Client: My target is a Pseudomonadota protein containing a type I restriction enzyme R protein N-terminal domain: MSESIGGTLNSVTTQQQEPEPAIALVRLLQQHRFDLSTEKHLQAEIEDVLLKAGITFEREKRLSAGDIPDFLVAGGVVVECKIRDKSRKIEVFKQLQRYAQHPSVSAIVLASNMAMGLPPDINGKPVYAASLSRGWI

My starting binder is this nanobody: EVQLVESGGGLVQPGGSLRLSCAASGGTSNTIGSGWFRQAPGKEREFVAAIFHGTGVTAYADSVKGRFTISADNSKNTAYLQMNSLKPEDTAVYYCAKLDSDMRYDWGQGTLVTVSS

Co-folded model of the target and the binder:
Amino acid sequence: MSESIGGTLNSVTTQQQEPEPAIALVRLLQQHRFDLSTEKHLQAEIEDVLLKAGITFEREKRLSAGDIPDFLVAGGVVVECKIRDKSRKIEVFKQLQRYAQHPSVSAIVLASNMAMGLPPDINGKPVYAASLSRGWI
Amino acid sequence: EVQLVESGGGLVQPGGSLRLSCAASGGTSNTIGSGWFRQAPGKEREFVAAIFHGTGVTAYADSVKGRFTISADNSKNTAYLQMNSLKPEDTAVYYCAKLDSDMRYDWGQGTLVTVSS
């Protein structure tokens, strides 16, 4: 950082001026169309997008025994992939709640074609829906 | 050390055009994207446009889609924002941003765009 850190005043204001990294990620994902036939295919295509974009991430990092997000993107952004009619909405929400409990998680992106309402945050962590479109052919 | 310098702001009539430039100097080659944000007086900073260098993917805010075009010249470490069909509500300070592979931003100092008759 080339800016002076010459005061200790208002580091919170500086943090509040940073856009959420998750928003950039959502915008990237929403410019693509995906194979939505299975979660495995969707995960593979999202991985390819992240790799081509040069984004640092870990696949299926174990946060705890039962908490393994599909992606943990640099900055603590979870990306979880879901396909409509493969998971119950309440179980998806519970899964996101568990991820939000971990200190290493700063935000959550649900990459999905599910018609699902999400609160704006869970446990103080912003939550975003990246609504995905399938390919035409 | 990375430094970002914006240029191209100014006063323009509604319906007019401007082209903003953001030249980057110094720093590392871990930049993965460039973007523009804007802040109107009394409002929060809002996203305008982004381009991801490795994929060529662009994204735009709904309010500017079809009117603004982001591009990049990686050989010159420069991003551009072509703004056409400008409206008074586009009046703002425009900030250039660079995004690195760790999802961290670097910011320019801003350039003022005023759209007024």

How does it sit?

Consultant: Both chains are numbered sequentially, without an antibody scheme. The binder's CDR2 residues Phe52, Thr55 and Val57 cover a helical patch including target Leu28, Gln31 and Ala53. In CDR3, Ser101 hydrogen-bonds to target Thr56, and Met103 lies against target Pro21, Ile55 and Ala74. Framework aromatics meet target Pro19 and Arg27. Every structure and outcome here is computed, not measured.

Client: The first round changes the binder's phenylalanine 52, which touches target Leu28, to isoleucine. Is that a predicted gain in affinity?

Consultant: No, predicted affinity falls, so the start remains the current lead. Ile52 meets target Ala53 instead of Leu28, which a shorter, branched side chain probably cannot cover.

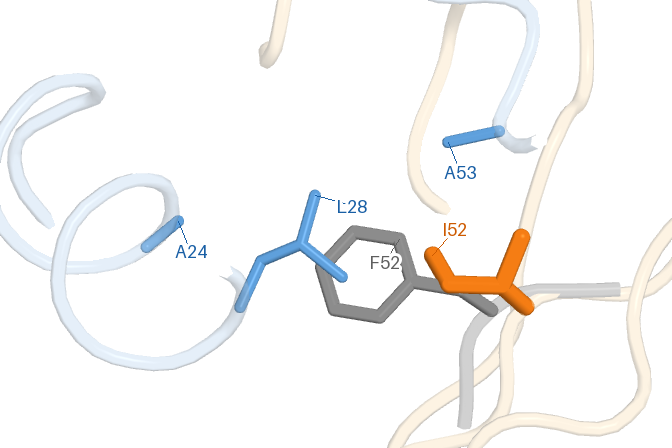
Phenylalanine 52 to isoleucine near target Ala24, Leu28 and Ala53, with the old side chain gray, the new one orange and target residues blue. Throughout, dashed lines are the polar contacts of just the one model drawn; the description keeps to bonds found in a majority of the models.

Client: Next come glycine 54 to arginine, threonine 55 to valine and aspartate 102 to leucine. Gly54 grazes target Lys52, Thr55 touches target Lys52 and Ala53, and Asp102 skims target Thr56, Ala74 and Gly75. Does the modelled association weaken or strengthen?

Consultant: It strengthens in the model, and all three mutations enter the current lead. Arg54 reaches target Ala53 and Gly54, Val55 keeps threonine's partners, and Leu102 settles against target Thr56 and Ala74. Added nonpolar contact may help, but no single mutation can claim the credit.

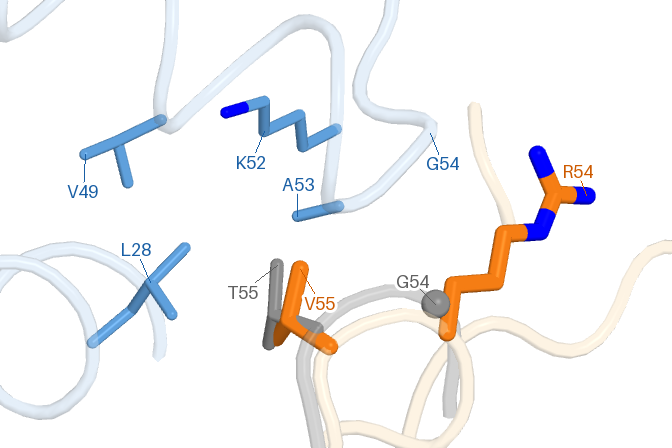
Threonine 55 to valine and glycine 54 to arginine, near target Lys52, Ala53 and Gly54.

Client: Judge phenylalanine 52 to isoleucine, valine 55 to alanine and alanine 59 to serine. The old residues touch target Ala24 and Leu28, Lys52 and Ala53, and Arg27 and Gln31, respectively. Does binding drop?

Consultant: Yes, predicted binding drops. Ile52 again leaves target Leu28, Ala55 hardly reaches target Lys52, and Ser59 keeps only target Gln31. Thinner coverage of the helices is a plausible cause.

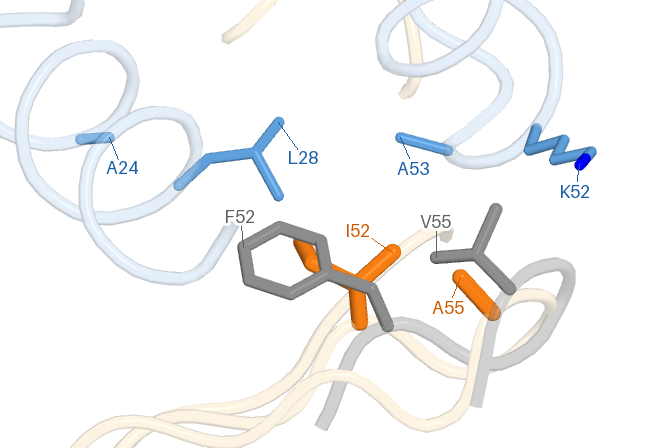
Phenylalanine 52 to isoleucine and valine 55 to alanine, near target Leu28, Lys52 and Ala53.

Client: Serine 101 hydrogen-bonds with target Thr56 through the backbone. Tag serine 101 to glycine: better, worse or tie?

Consultant: Better, by prediction, so Gly101 joins the current lead. The backbone bonds persist, suggesting the serine side chain is dispensable. The contacts don't explain the gain itself.

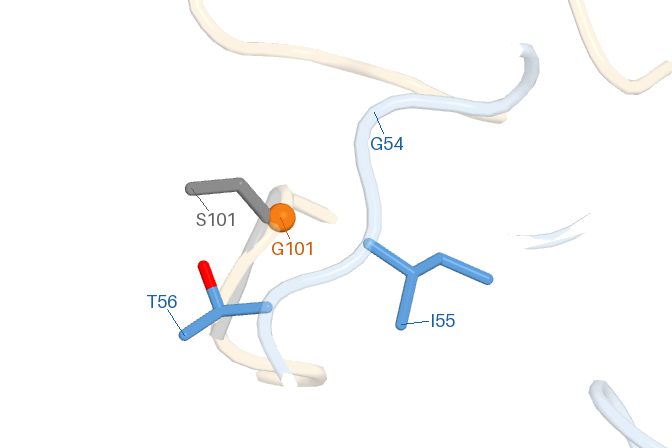
Serine 101 to glycine, beside target Gly54, Ile55 and Thr56.

Client: Take phenylalanine 52 to tyrosine, glycine 101 to threonine and tyrosine 105 to aspartate. The originals contact target Ala24 and Leu28, Thr56, and Pro19, respectively. True or false: this makes a weaker binder.

Consultant: True, it is predicted to be much weaker, with no reliable placement on the target. A hydroxyl or charge on nonpolar surface could be costly, but the mutations cannot be separated.

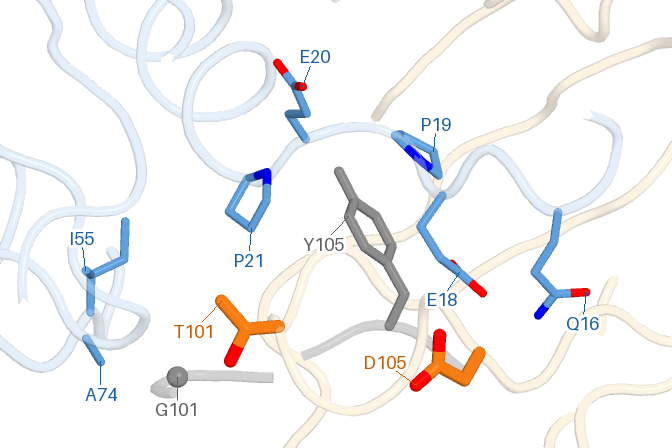
Glycine 101 to threonine and tyrosine 105 to aspartate, overlaid on the earlier pose near target Pro19, Glu20 and Ile55.

Client: Now valine 55 to tyrosine, valine 57 to glutamine and alanine 59 to lysine. Val55 touches target Lys52 and Ala53, Val57 target Leu28 and Gln31, and Ala59 target Arg27. Does this bind less or more avidly than the current lead?

Consultant: Far less avidly, the prediction says, and the docking is uncertain. Larger side chains may crowd the helices, and lysine could repel target Arg27.

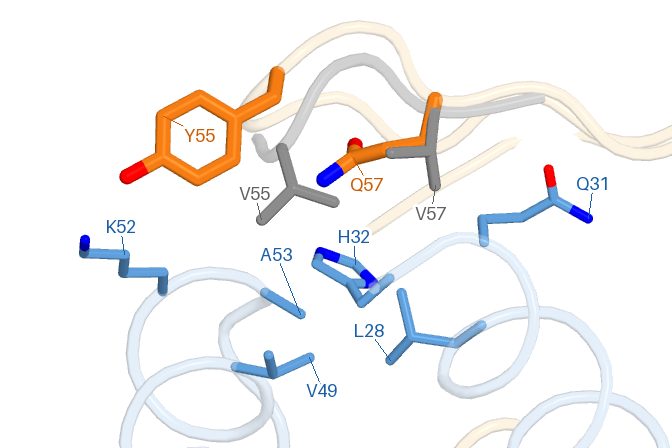
Valine 55 to tyrosine and valine 57 to glutamine, overlaid on the earlier pose near target Leu28, Gln31 and Lys52.

Client: Leucine 102 rests against target Thr56 and Ala74. Does leucine 102 to proline gain affinity?

Consultant: No, computed affinity falls sharply. The binder shifts, Pro102 only brushes those residues, and neighboring Gly101 loses hydrogen bonding to target Thr56. Proline's rigid ring likely distorts the backbone that pairs with the target.

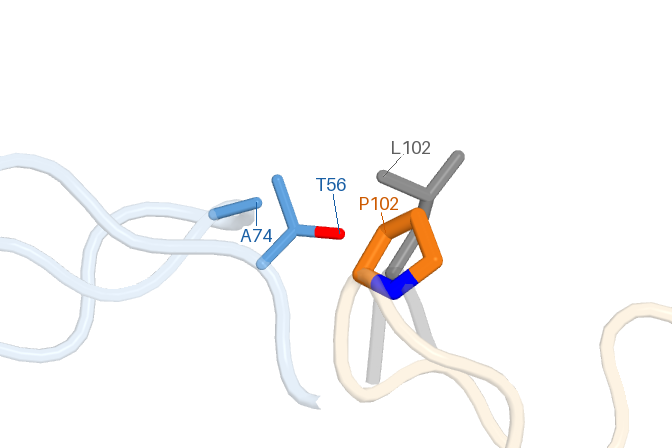
Leucine 102 to proline, beside target Thr56 and Ala74.

Client: Consider phenylalanine 52 to serine, threonine 58 to isoleucine and leucine 102 to valine. Phe52 covers target Ala24 and Leu28, Thr58 grazes target Gln31, and Leu102 meets target Thr56 and Ala74. Weaker or stronger association?

Consultant: Much weaker in the model, which finds no dependable arrangement. Losing the phenyl ring is a reasonable suspect, though this round doesn't isolate it.

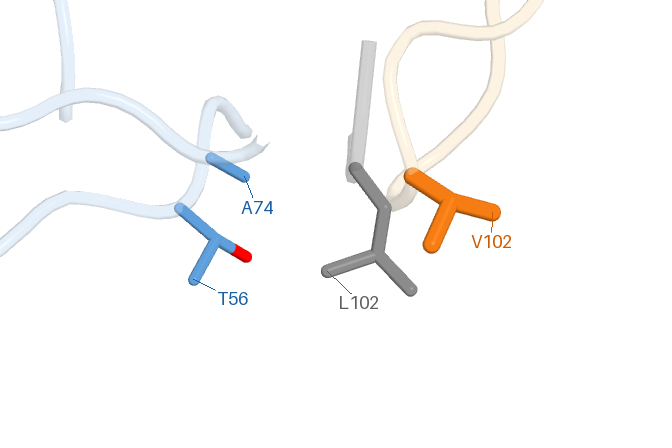
Leucine 102 to valine, overlaid on the earlier pose beside target Thr56 and Ala74.

Client: Tyrosine 105 lies against target Pro19. Judge tyrosine 105 to isoleucine: does binding drop?

Consultant: No, predicted binding climbs, and Ile105 is carried into the current lead. It contacts target Glu20 and Pro21. Binder Phe37 trades target Pro19 for Glu20, and binder Phe47 gains target Ile23. A smaller aliphatic side chain seems to let the start of this helix nestle against the framework.

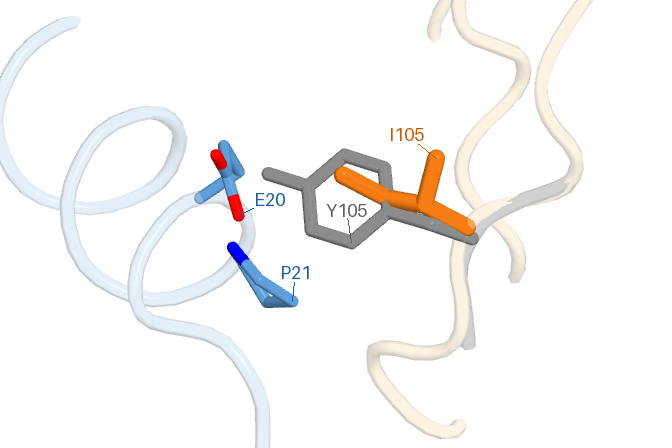
Tyrosine 105 to isoleucine beside target Glu20 and Pro21, with the old binder overlaid on the new pose.

Client: Phenylalanine 52 sits on target Ala24 and Leu28. How would you tag phenylalanine 52 to methionine?

Consultant: Worse, by a large predicted margin. Met52 keeps target Leu28 but not Ala24, and the binder moves, its framework slipping back to target Pro19. A flexible chain apparently cannot replace the flat ring.

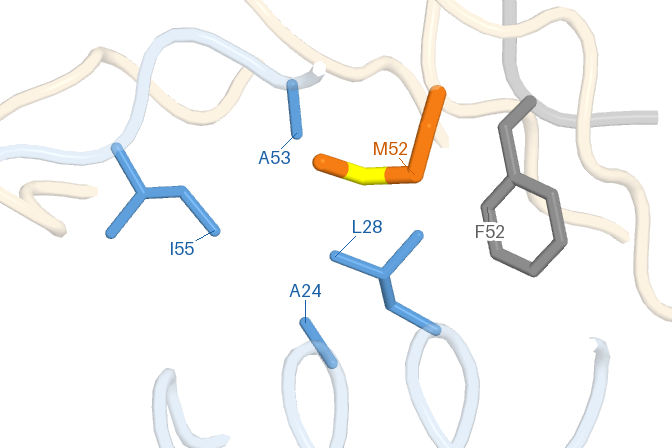
Phenylalanine 52 to methionine, near target Ala24, Leu28 and Ala53.

Client: At that same patch, true or false: phenylalanine 52 to tryptophan makes a weaker binder.

Consultant: True, it is predicted to be weaker. Trp52 keeps target Ala24 and Leu28 and adds Arg27, but the pose changes, and the framework's Phe37 and Phe47 lose target Glu20 and Ile23. The bigger ring probably costs more elsewhere than it gains locally.

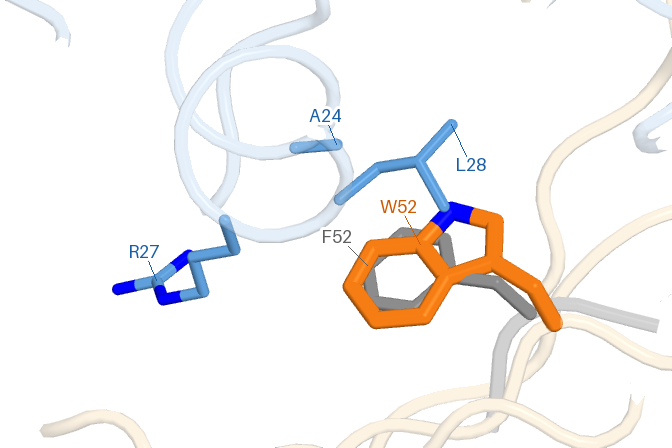
Phenylalanine 52 to tryptophan near target Ala24, Arg27 and Leu28, with the old binder overlaid on the new pose.

Client: Arginine 54 touches target Ala53 and Gly54. Does arginine 54 to tyrosine bind less or more avidly?

Consultant: Less avidly, as modelled. Tyr54 just skims target Lys52 and Ala53, the binder shifts, and the same framework contacts go. A stiff ring may fit poorly at this helix end.

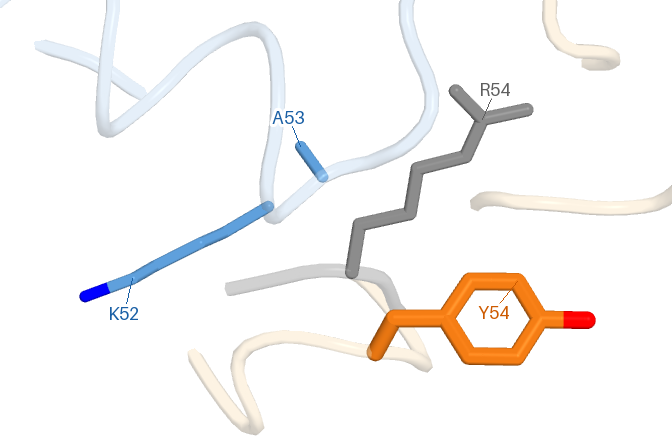
Arginine 54 to tyrosine near target Lys52 and Ala53, with the old binder overlaid on the new pose.

Client: Isoleucine 105 meets target Glu20 and Pro21. Is isoleucine 105 to leucine a gain in affinity?

Consultant: No, predicted affinity is about unchanged, so isoleucine stays. Leu105 has the same partners, suggesting that size and nonpolar character matter more than branching.

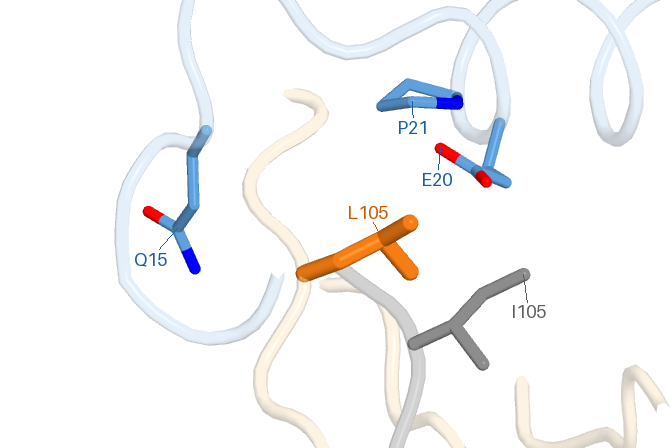
Isoleucine 105 to leucine, near target Gln15, Glu20 and Pro21.

Client: What about arginine 54 to glycine, glycine 101 to alanine and leucine 102 to serine? The old residues contact target Ala53 and Gly54, Thr56, and Thr56 and Ala74, respectively. Does association weaken or strengthen?

Consultant: Neither, in the prediction, so the current lead stands. Binder Gly54 and Ser102 make only glancing contact, while Ala101 keeps the backbone bonds to target Thr56. Those bonds may matter more than these side chains, although offsetting effects are possible.

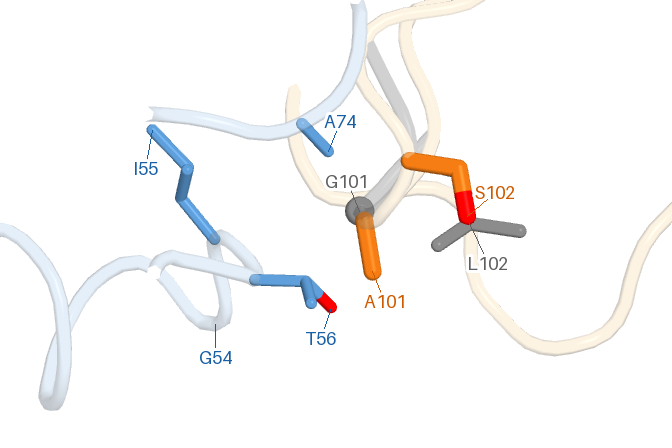
Glycine 101 to alanine and leucine 102 to serine, near target Ile55, Thr56 and Ala74.

Client: Judge phenylalanine 52 to histidine, arginine 54 to glutamine and isoleucine 105 to tyrosine. The originals touch target Ala24 and Leu28, Ala53 and Gly54, and Glu20 and Pro21, respectively. Does binding drop?

Consultant: Yes, predicted binding drops steeply, leaving no trustworthy complex. Restoring tyrosine reverses an earlier gain, and polar histidine may suit target Leu28 poorly, but their shares are unknown.

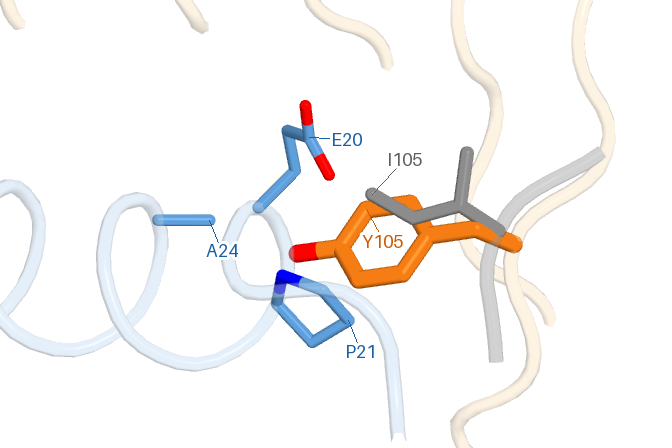
Isoleucine 105 to tyrosine, overlaid on the earlier pose near target Glu20, Pro21 and Ala24.

Client: Now tag arginine 54 to glycine alone, where arginine touches target Ala53 and Gly54.

Consultant: A predicted tie, and arginine stays. The binder's Gly54 merely grazes target Lys52, while its Ile32 picks up target Ala53. Arginine therefore seems to add little here.

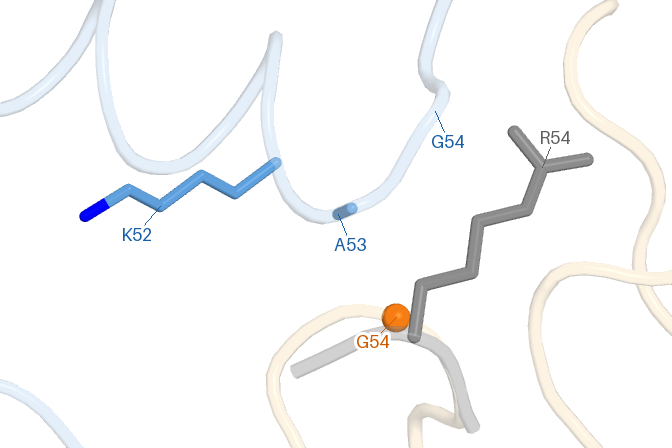
Arginine 54 to glycine, near target Lys52, Ala53 and Gly54.

Client: Glycine 101 pairs with target Thr56. True or false: glycine 101 to arginine weakens the binder.

Consultant: False; computed binding barely shifts, and glycine is kept. Arg101 preserves the pairing and also hydrogen-bonds to the backbone of target Gly54, while binder Met103 loses target Leu25. The extra bond brings no evident net benefit.

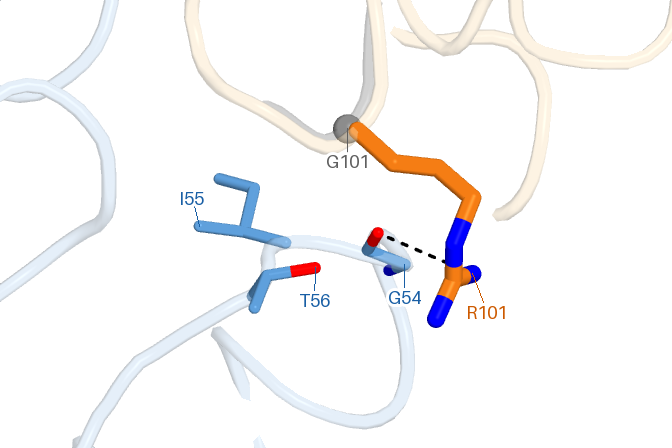
Glycine 101 to arginine, beside target Gly54, Ile55 and Thr56.

Client: Valine 55 lies against target Lys52 and Ala53. Does valine 55 to methionine bind less or more avidly?

Consultant: About equally avidly, by prediction, so valine remains. Met55 keeps both partners and reaches target His32, but binder Arg54 loses target Ala53, perhaps cancelling any gain.

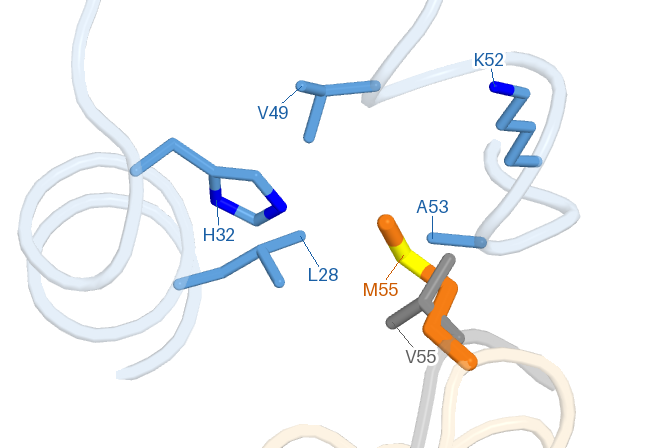
Valine 55 to methionine, near target His32, Lys52 and Ala53.

Client: Which design is best overall?

Consultant: The one carrying glycine 54 to arginine, threonine 55 to valine, serine 101 to glycine, aspartate 102 to leucine and tyrosine 105 to isoleucine. It is predicted to bind far better than the start, with a confidently modelled interface. Its sequence is: EVQLVESGGGLVQPGGSLRLSCAASGGTSNTIGSGWFRQAPGKEREFVAAIFHRVGVTAYADSVKGRFTISADNSKNTAYLQMNSLKPEDTAVYYCAKLDGLMRIDWGQGTLVTVSS

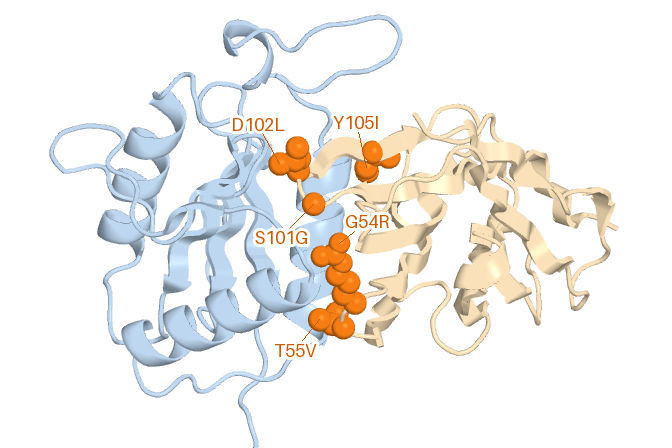
The whole final complex, with the target pale blue, the binder pale orange and side chains that differ from the start as orange spheres.

Client: So what does this target want from a binder?

Consultant: The predictions favor well-fitted nonpolar contact plus backbone pairing. They want phenylalanine at binder position 52, over target Ala24 and Leu28; isoleucine, methionine and tryptophan each fall short. At 105 they favor isoleucine or leucine against target Glu20 and Pro21, with framework Phe37 and Phe47 meeting target Ile23. Position 101 should keep its backbone bonds to target Thr56, with glycine preferred to serine and arginine tolerated. Binder Met103 contacts a nonpolar patch including target Leu25, Ile55 and Val73, though it is never varied.

Position 55 accepts valine or methionine, and 54 arginine or glycine. The predictions argue against proline at 102, tyrosine at 54 or 105, and enlarging 55, 57 and 59 together.